Our surface is an exposed strand edge on the target, a DUF1874 domain-containing protein, together with the loop leading into it and a neighbouring patch near the C-terminus. It offers backbone groups for hydrogen bonding, flanked by both nonpolar and polar side chains. Every structure and outcome here is computed, with effects judged from interface scores rather than measured in an experiment.

The target's sequence is: MKKINDDKINKMPIALFNGTVATTNGIYQISNITIEEAKALIQEHSYISAIGHEATAQAMSDLLGVGVEMNRIQFFQEVGQKAIVLKLNVRPPEGVILTREEIEKVGYSFKLMERLQ

We start from this 64-residue minibinder: ELIRIDVNEEEAKKIAKLFGVPYEYIKPGVEGIIAMVVADKFIVEFEYLGDKIYRIELYPNENQ

Folding the sequences together gives this model.
């Protein structure tokens, strides 16, 4: 069993965002991660959607192979808590859901957002 | 109201230190936002623009 600090962090859900929005005072580090790194994180942690855009939630579901619902909430990160941010290179119109092939053609990026203080 | 400046790495390090941001958070890497400081009254964003140029923005924290 890891140290108490590691156990607490390992039990924290990972937030899922469609933007780099921080609502809790603190210092955040933001970095680019690959889809493979994002998948690994989702396999090791539970997650909570705070994605308020339907197309982005569906895209994250398709890309990561998990069920991600649209959920319009403000998410308040704890110290040590990670968030995965998905950004599609083109924002689809409301109600438009992209196929996996279309997602790949449009392009996307993943970022990791960590609250460190 | 938005304050925006583009600075070199030495200047970015000084500003990061002023706001308590560890250097390892702002080392050059991939372009894009790399660090944020969220305080009661304002937010500071650090962005790497490439070619050792950083963009630092300071704006009001509208969540307070």
């Amino acid at each position: 069993m890891k140290k108490i600090n590691d156990d607490k962090i390992n039990k924290m859900p990972i937030a899922l965002f469609n933007g780099t929005v921080a609502t809790t005072n603190g210092i955040y580090q933001i970095s680019n991660i690959t889809i493979e790194e994002a998948k690994a994180l989702i396999q090791e942690h539970s997650y909570i959607s705070a994605i308020g855009h339907e197309a982005t939630a569906q895209a994250m579901s398709d890309l990561l192979g998990v069920g991600v619902e649209m959920n319009r909430i403000q998410f308040f990160q704890e110290v040590g808590q990670k968030a995965i941010v998905l950004k599609l290179n083109v924002r689809p119109p409301e109600g438009v859901i992209l196929t996996r092939e279309e997602i790949e053609k449009v392009g996307y990026s993943f970022k990791l957002m960590e609250r460190l203080q | 109201e938005l304050i925006r400046i583009d600075v070199n790495e030495e200047e970015a390090k000084k500003i990061a230190k002023l706001f308590g941001v560890p250097y390892e958070y702002i080392k050059p890497g991939v372009e894009g936002i790399i660090a944020m400081v969220v305080a009661d009254k304002f937010i500071v964003e650090f962005e790497y623009l490439g070619d050792k140029i950083y963009r630092i923005e300071l704006y009001p924290n509208e969540n307070q």

The binder lays its second strand along that edge, its I34, M36 and V38 making backbone hydrogen bonds to target I30, Y28 and G26, respectively. From the binder's loops, Y25 rests against target I27, Q29 and L116, V30 meets target N32, and D40 hydrogen-bonds to target N25. Each trial alters the best design so far, which we call the working design, and substitutions always refer to the binder.

We begin with E24L/M36R, which ranks worse. Binder E24 only grazes target Q29, but M36 lies in the paired strand against target I30. The variant has no reliable placement on the target. A charged arginine may suit that nonpolar neighbour poorly, though we cannot separate the two substitutions.

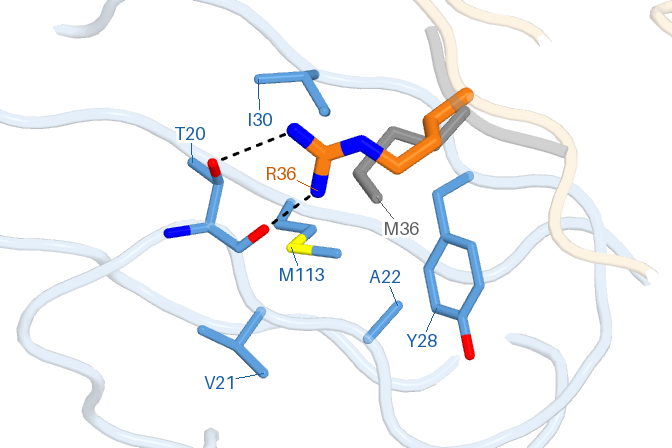
M36R is shown near target Y28, I30 and M113, with the old side chain gray, the new one orange and target residues blue. Throughout, dashed lines are the polar contacts of just the one model drawn; the discussion ignores those that don't recur across predictions.

Next comes Y25A/E31K, and predicted binding is far weaker. Alanine removes the ring that covers target I27, Q29 and L116, while lysine reverses a charge at the fringe, near target N32. Losing the ring is a plausible cause, but neither change is isolated, and the modelled complex is too uncertain to show new contacts.

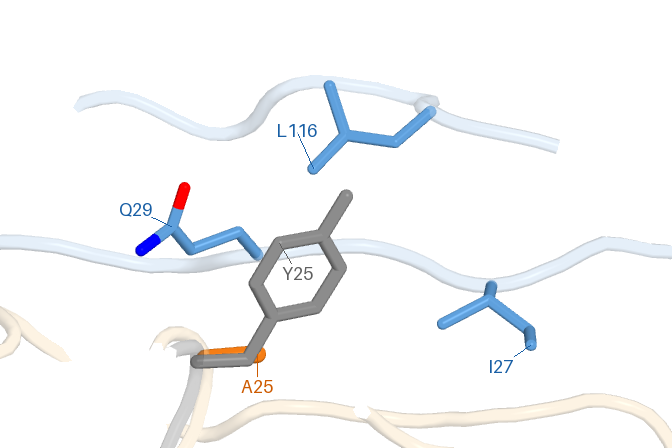
Y25A is laid onto the earlier design's pose beside target I27, Q29 and L116.

The pair A39E/D40V is expected to hurt. Both positions sit in the binder loop beside target N25, which A39 brushes and D40 hydrogen-bonds. Valine's side chain cannot make such a bond, which may matter, although the variant yields no trustworthy pose. We still hold the starting sequence.

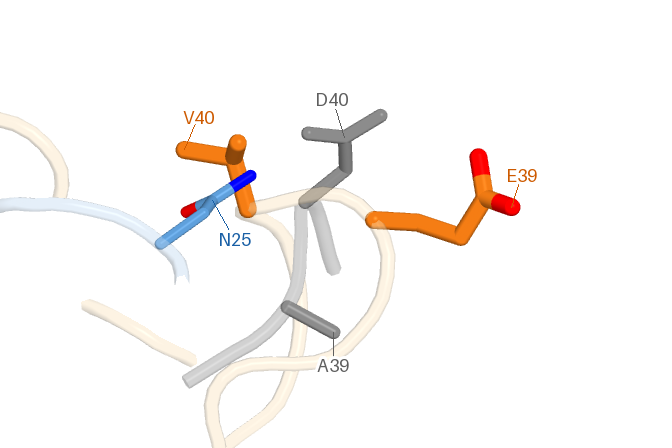
A39E and D40V appear with target N25.

Now take Y25W, which is far superior by the score. Tryptophan keeps the tyrosine's contacts with target I27, Q29 and L116 and adds Y28. Elsewhere, binder P22 settles against target L116, and binder V37 against target I27. The broader ring seems to cover this patch more fully and help seat its neighbours. This becomes the working design.

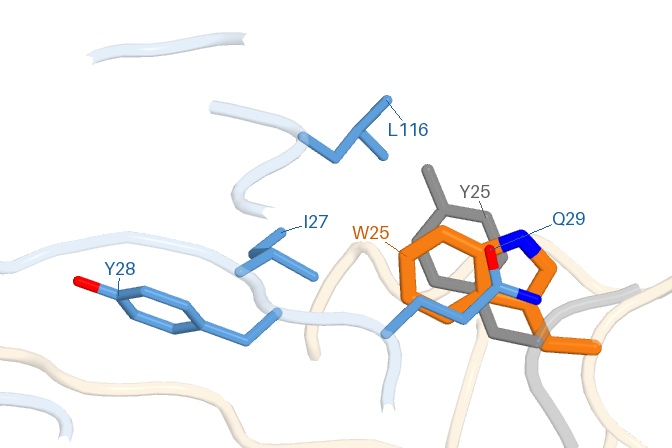
Y25W is shown with target I27, Y28, Q29 and L116.

On that background, N8S/I33R is predicted to be advantageous. Position 8, in the binder's first strand, has no lasting target contact before or after. Position 33, in the second strand, switches from target I30 to Q29, whose polar amide may suit a long, polar-tipped arginine. Binder M36 gains target Y28, W25 trades target Y28 and Q29 for Q117, and P22 leaves target L116. Location makes R33 the likelier contributor, without proving it. Both substitutions carry forward.

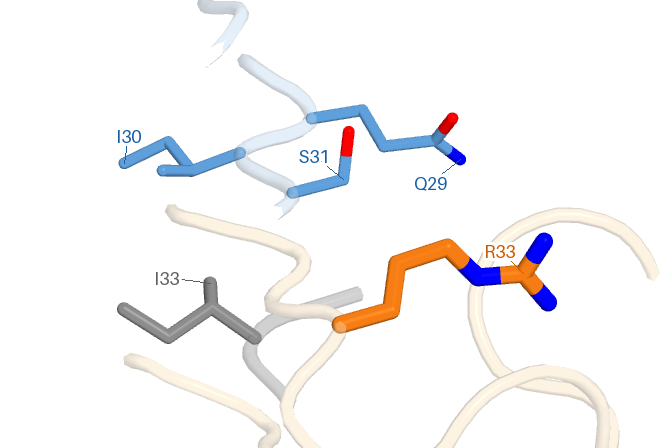
I33R appears near target Q29, I30 and S31, with the old binder laid onto the new pose.

With M36S alone, the design ranks far worse. Methionine here pairs its backbone with target Y28 and lays its side chain against Y28 and I30. With serine, no dependable pose emerges. We can infer that backbone pairing needs nonpolar support, which a short, polar side chain cannot supply.

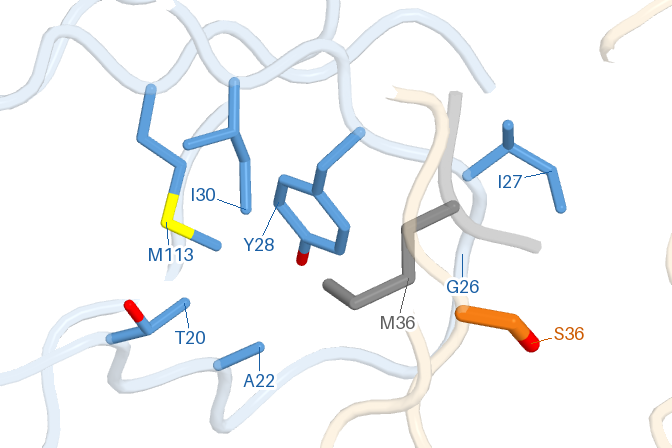
M36S is shown among target residues including A22, Y28, I30 and M113.

The trial of I34V/D40S comes out inferior by the score. Valine preserves the backbone bond to target I30, serine still hydrogen-bonds to target N25, and binder V37 even firms up its contact with target I27. The contacts do not explain this decline.

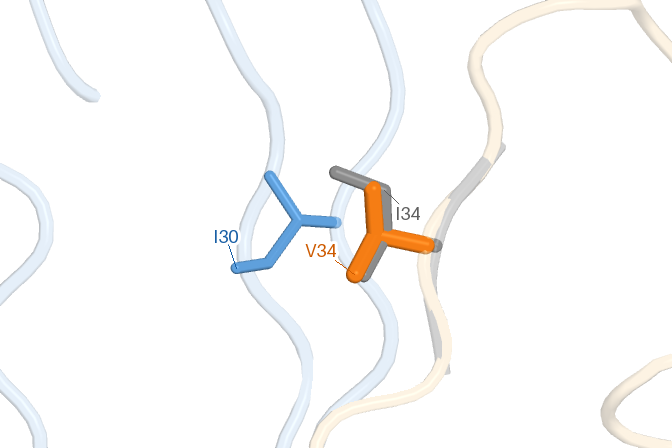
I34V is shown beside target I30.

For R33I/N63Y, predicted binding is weaker. Restoring isoleucine returns position 33 from target Q29 to I30 and undoes the earlier shifts at binder P22, W25 and M36. Meanwhile, near the binder's C-terminus, N63 hydrogen-bonds to the backbone of target A22, and tyrosine finds no stable contact in its place. Either change could be responsible, and we keep R33 and N63.

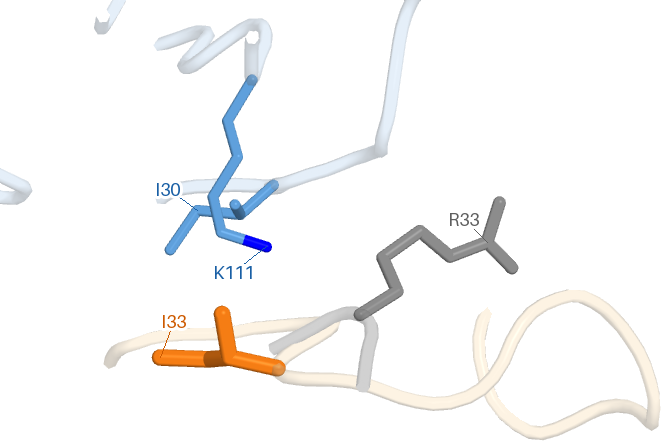
R33I appears with target I30 and K111, with the old binder laid onto the new pose.

V37I/V38I adds one carbon to each of two strand residues and is predicted to be severely damaging. Binder V37 lies only lightly against target G26 and I27, whereas V38 nestles among target A22, N25 and Y28 and bonds to the backbone of G26. The variant cannot be placed with confidence. Crowding at position 38 is a reasonable guess, though that substitution is not tested alone.

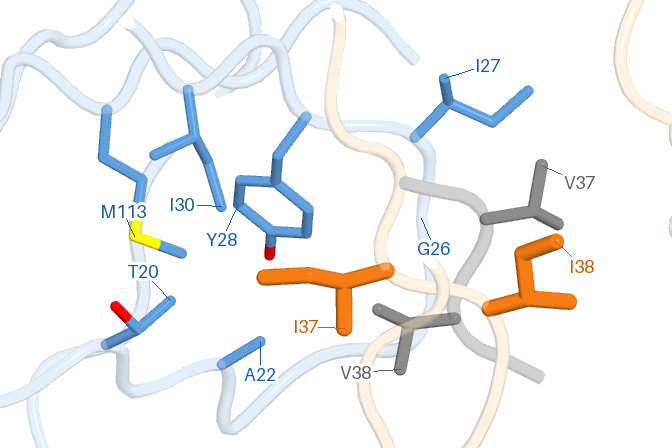
V37I and V38I are shown with target residues including A22, G26, I27 and Y28.

Turning to G20P/Q64I, we find that it ranks far worse. Binder position 64 has no persistent target contact either way, and loop position 20 stays marginal, skimming target I27 and now Q117. However, binder W25 loses target I27 and Q117 while gaining Q29. Proline restricts a backbone that glycine leaves flexible, so it may reshape this loop. A new backbone bond from binder E31 to target N32, and closer contact of V37 with target I27, evidently do not compensate.

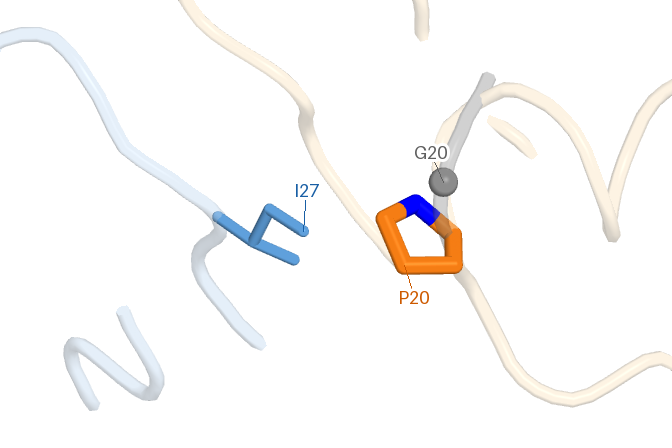
G20P is shown near target I27.

D40S, this time by itself, is expected to hurt. Both aspartate and serine hydrogen-bond to target N25, so the contacts leave the difference unexplained. Perhaps the charged carboxylate is a better partner for that amide, which would fit the earlier trials that replace D40.

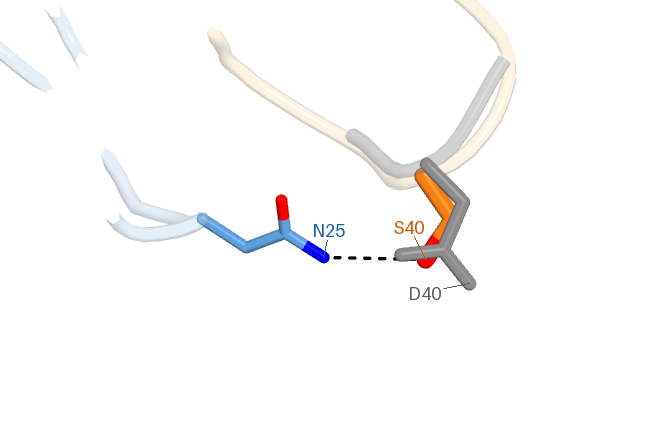
D40S appears beside target N25.

Back in the strand, M36W is inferior by the score. Tryptophan retains the backbone bond to target Y28 and the contact with I30, and reaches T20, A22 and M113, but gives up packing against Y28. Binder W25 also gains a backbone hydrogen bond to target Q29. Touching more residues need not mean fitting better: taken with serine, this suggests that flexible methionine has about the right bulk.

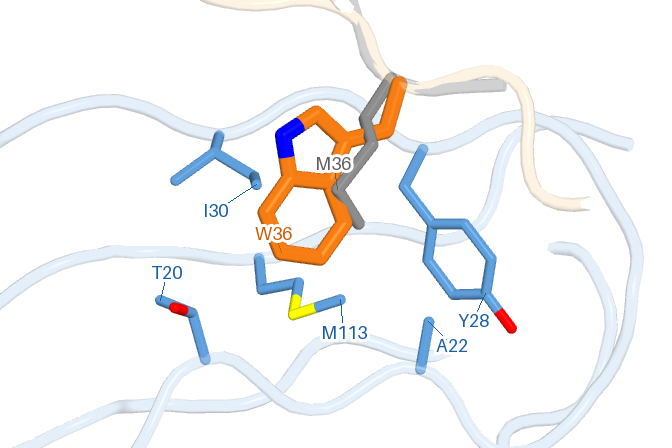
M36W is shown with target T20, A22, Y28, I30 and M113.

Next door, A35I gives stronger predicted binding. Alanine scarcely reaches target Y28, while isoleucine lies against target Q29, and binder I34 now adds packing to its backbone bond with target I30. A beta-branched side chain favors strand geometry, so it may both steady the strand and fill spare room. I35 joins the working design.

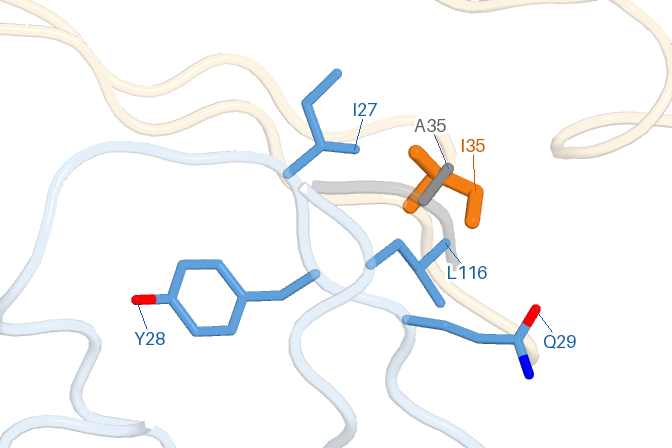
A35I appears with target I27, Y28, Q29 and L116.

A39T/E62L is predicted to be tolerated, with essentially no change. Threonine, like alanine, only brushes target N25, and binder loop position 62 makes no regular target contact in either form. That fits a peripheral role for both, and neither substitution is kept.

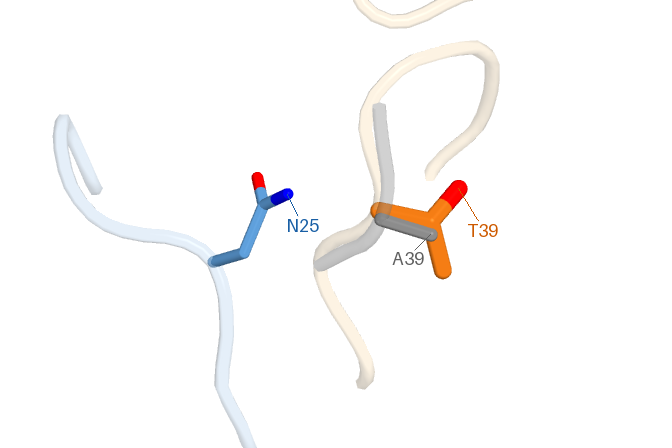
A39T is shown near target N25.

Then W25T ranks about the same as the working design. Tryptophan covers target I27, L116 and Q117, while threonine just skims I27 and L116, so the contacts do not account for the tie. Possibly the substitutions adopted since Y25W make the interface less dependent on this loop. W25 stays, but we cannot call a large ring essential.

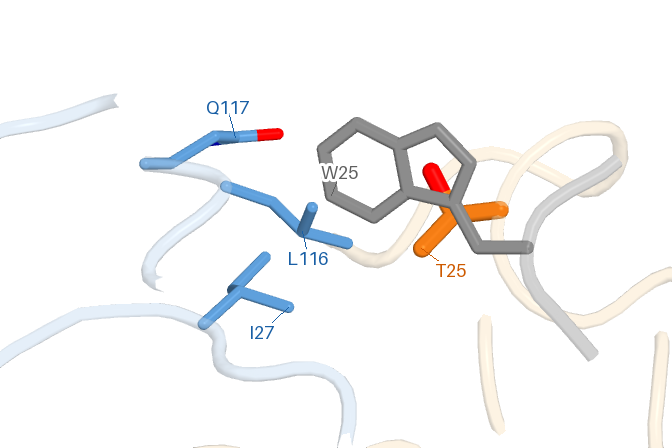
W25T is shown with target I27, L116 and Q117.

V37M leaves predicted binding about level. Both side chains rest against target I27, suggesting that this strand position accepts more than one nonpolar shape. We retain valine.

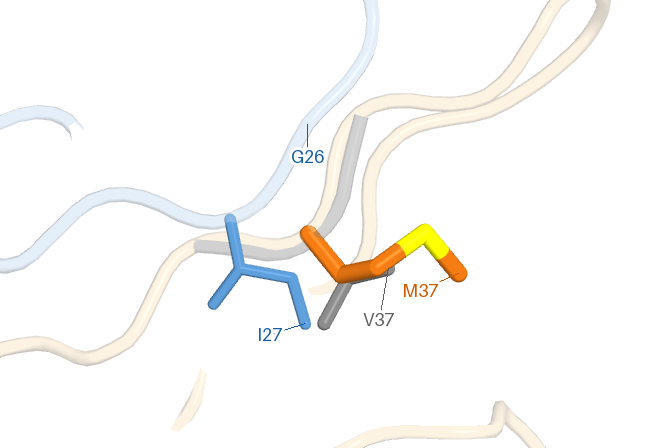
V37M appears beside target G26 and I27.

The best design overall carries N8S/Y25W/I33R/A35I and ranks far better than the start, with a confidently predicted interface. Its sequence is: ELIRIDVSEEEAKKIAKLFGVPYEWIKPGVEGRIIMVVADKFIVEFEYLGDKIYRIELYPNENQ

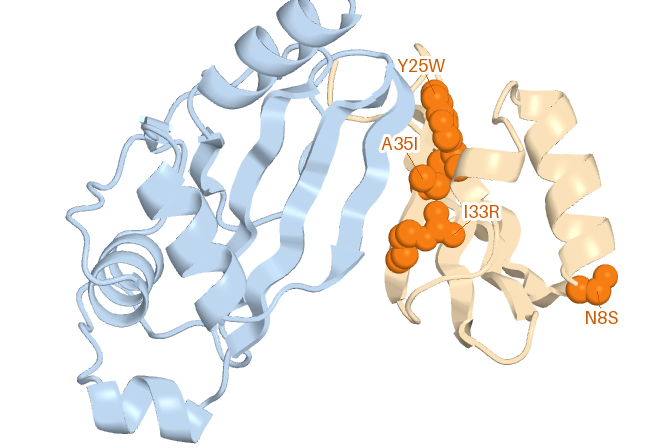
The whole final complex has the target in pale blue and the binder in pale orange, with side chains that differ from the start as orange spheres.

So what does this target want? The predictions favor a binder strand whose positions 34, 36 and 38 pair with the backbone of target I30, Y28 and G26, supported by well-fitted nonpolar side chains. That means isoleucine at 34 and 35, against target I30 and Q29, methionine at 36 across Y28 and I30, and a compact valine at 38. Around that core, they favor aspartate at 40 for target N25 and, less certainly, arginine at 33 beside Q29 and asparagine at 63 for the backbone of A22. Tryptophan at binder 25 is expected to help greatly in the starting design, though threonine does as well in the final one, and position 37 takes valine or methionine.

The predictions argue against a tiny polar residue or a bulky ring at binder 36, and against serine at 40. On the evidence of paired substitutions only, they also caution against arginine at 36, alanine at 25, valine at 40, proline at 20, and enlarging 37 and 38 together.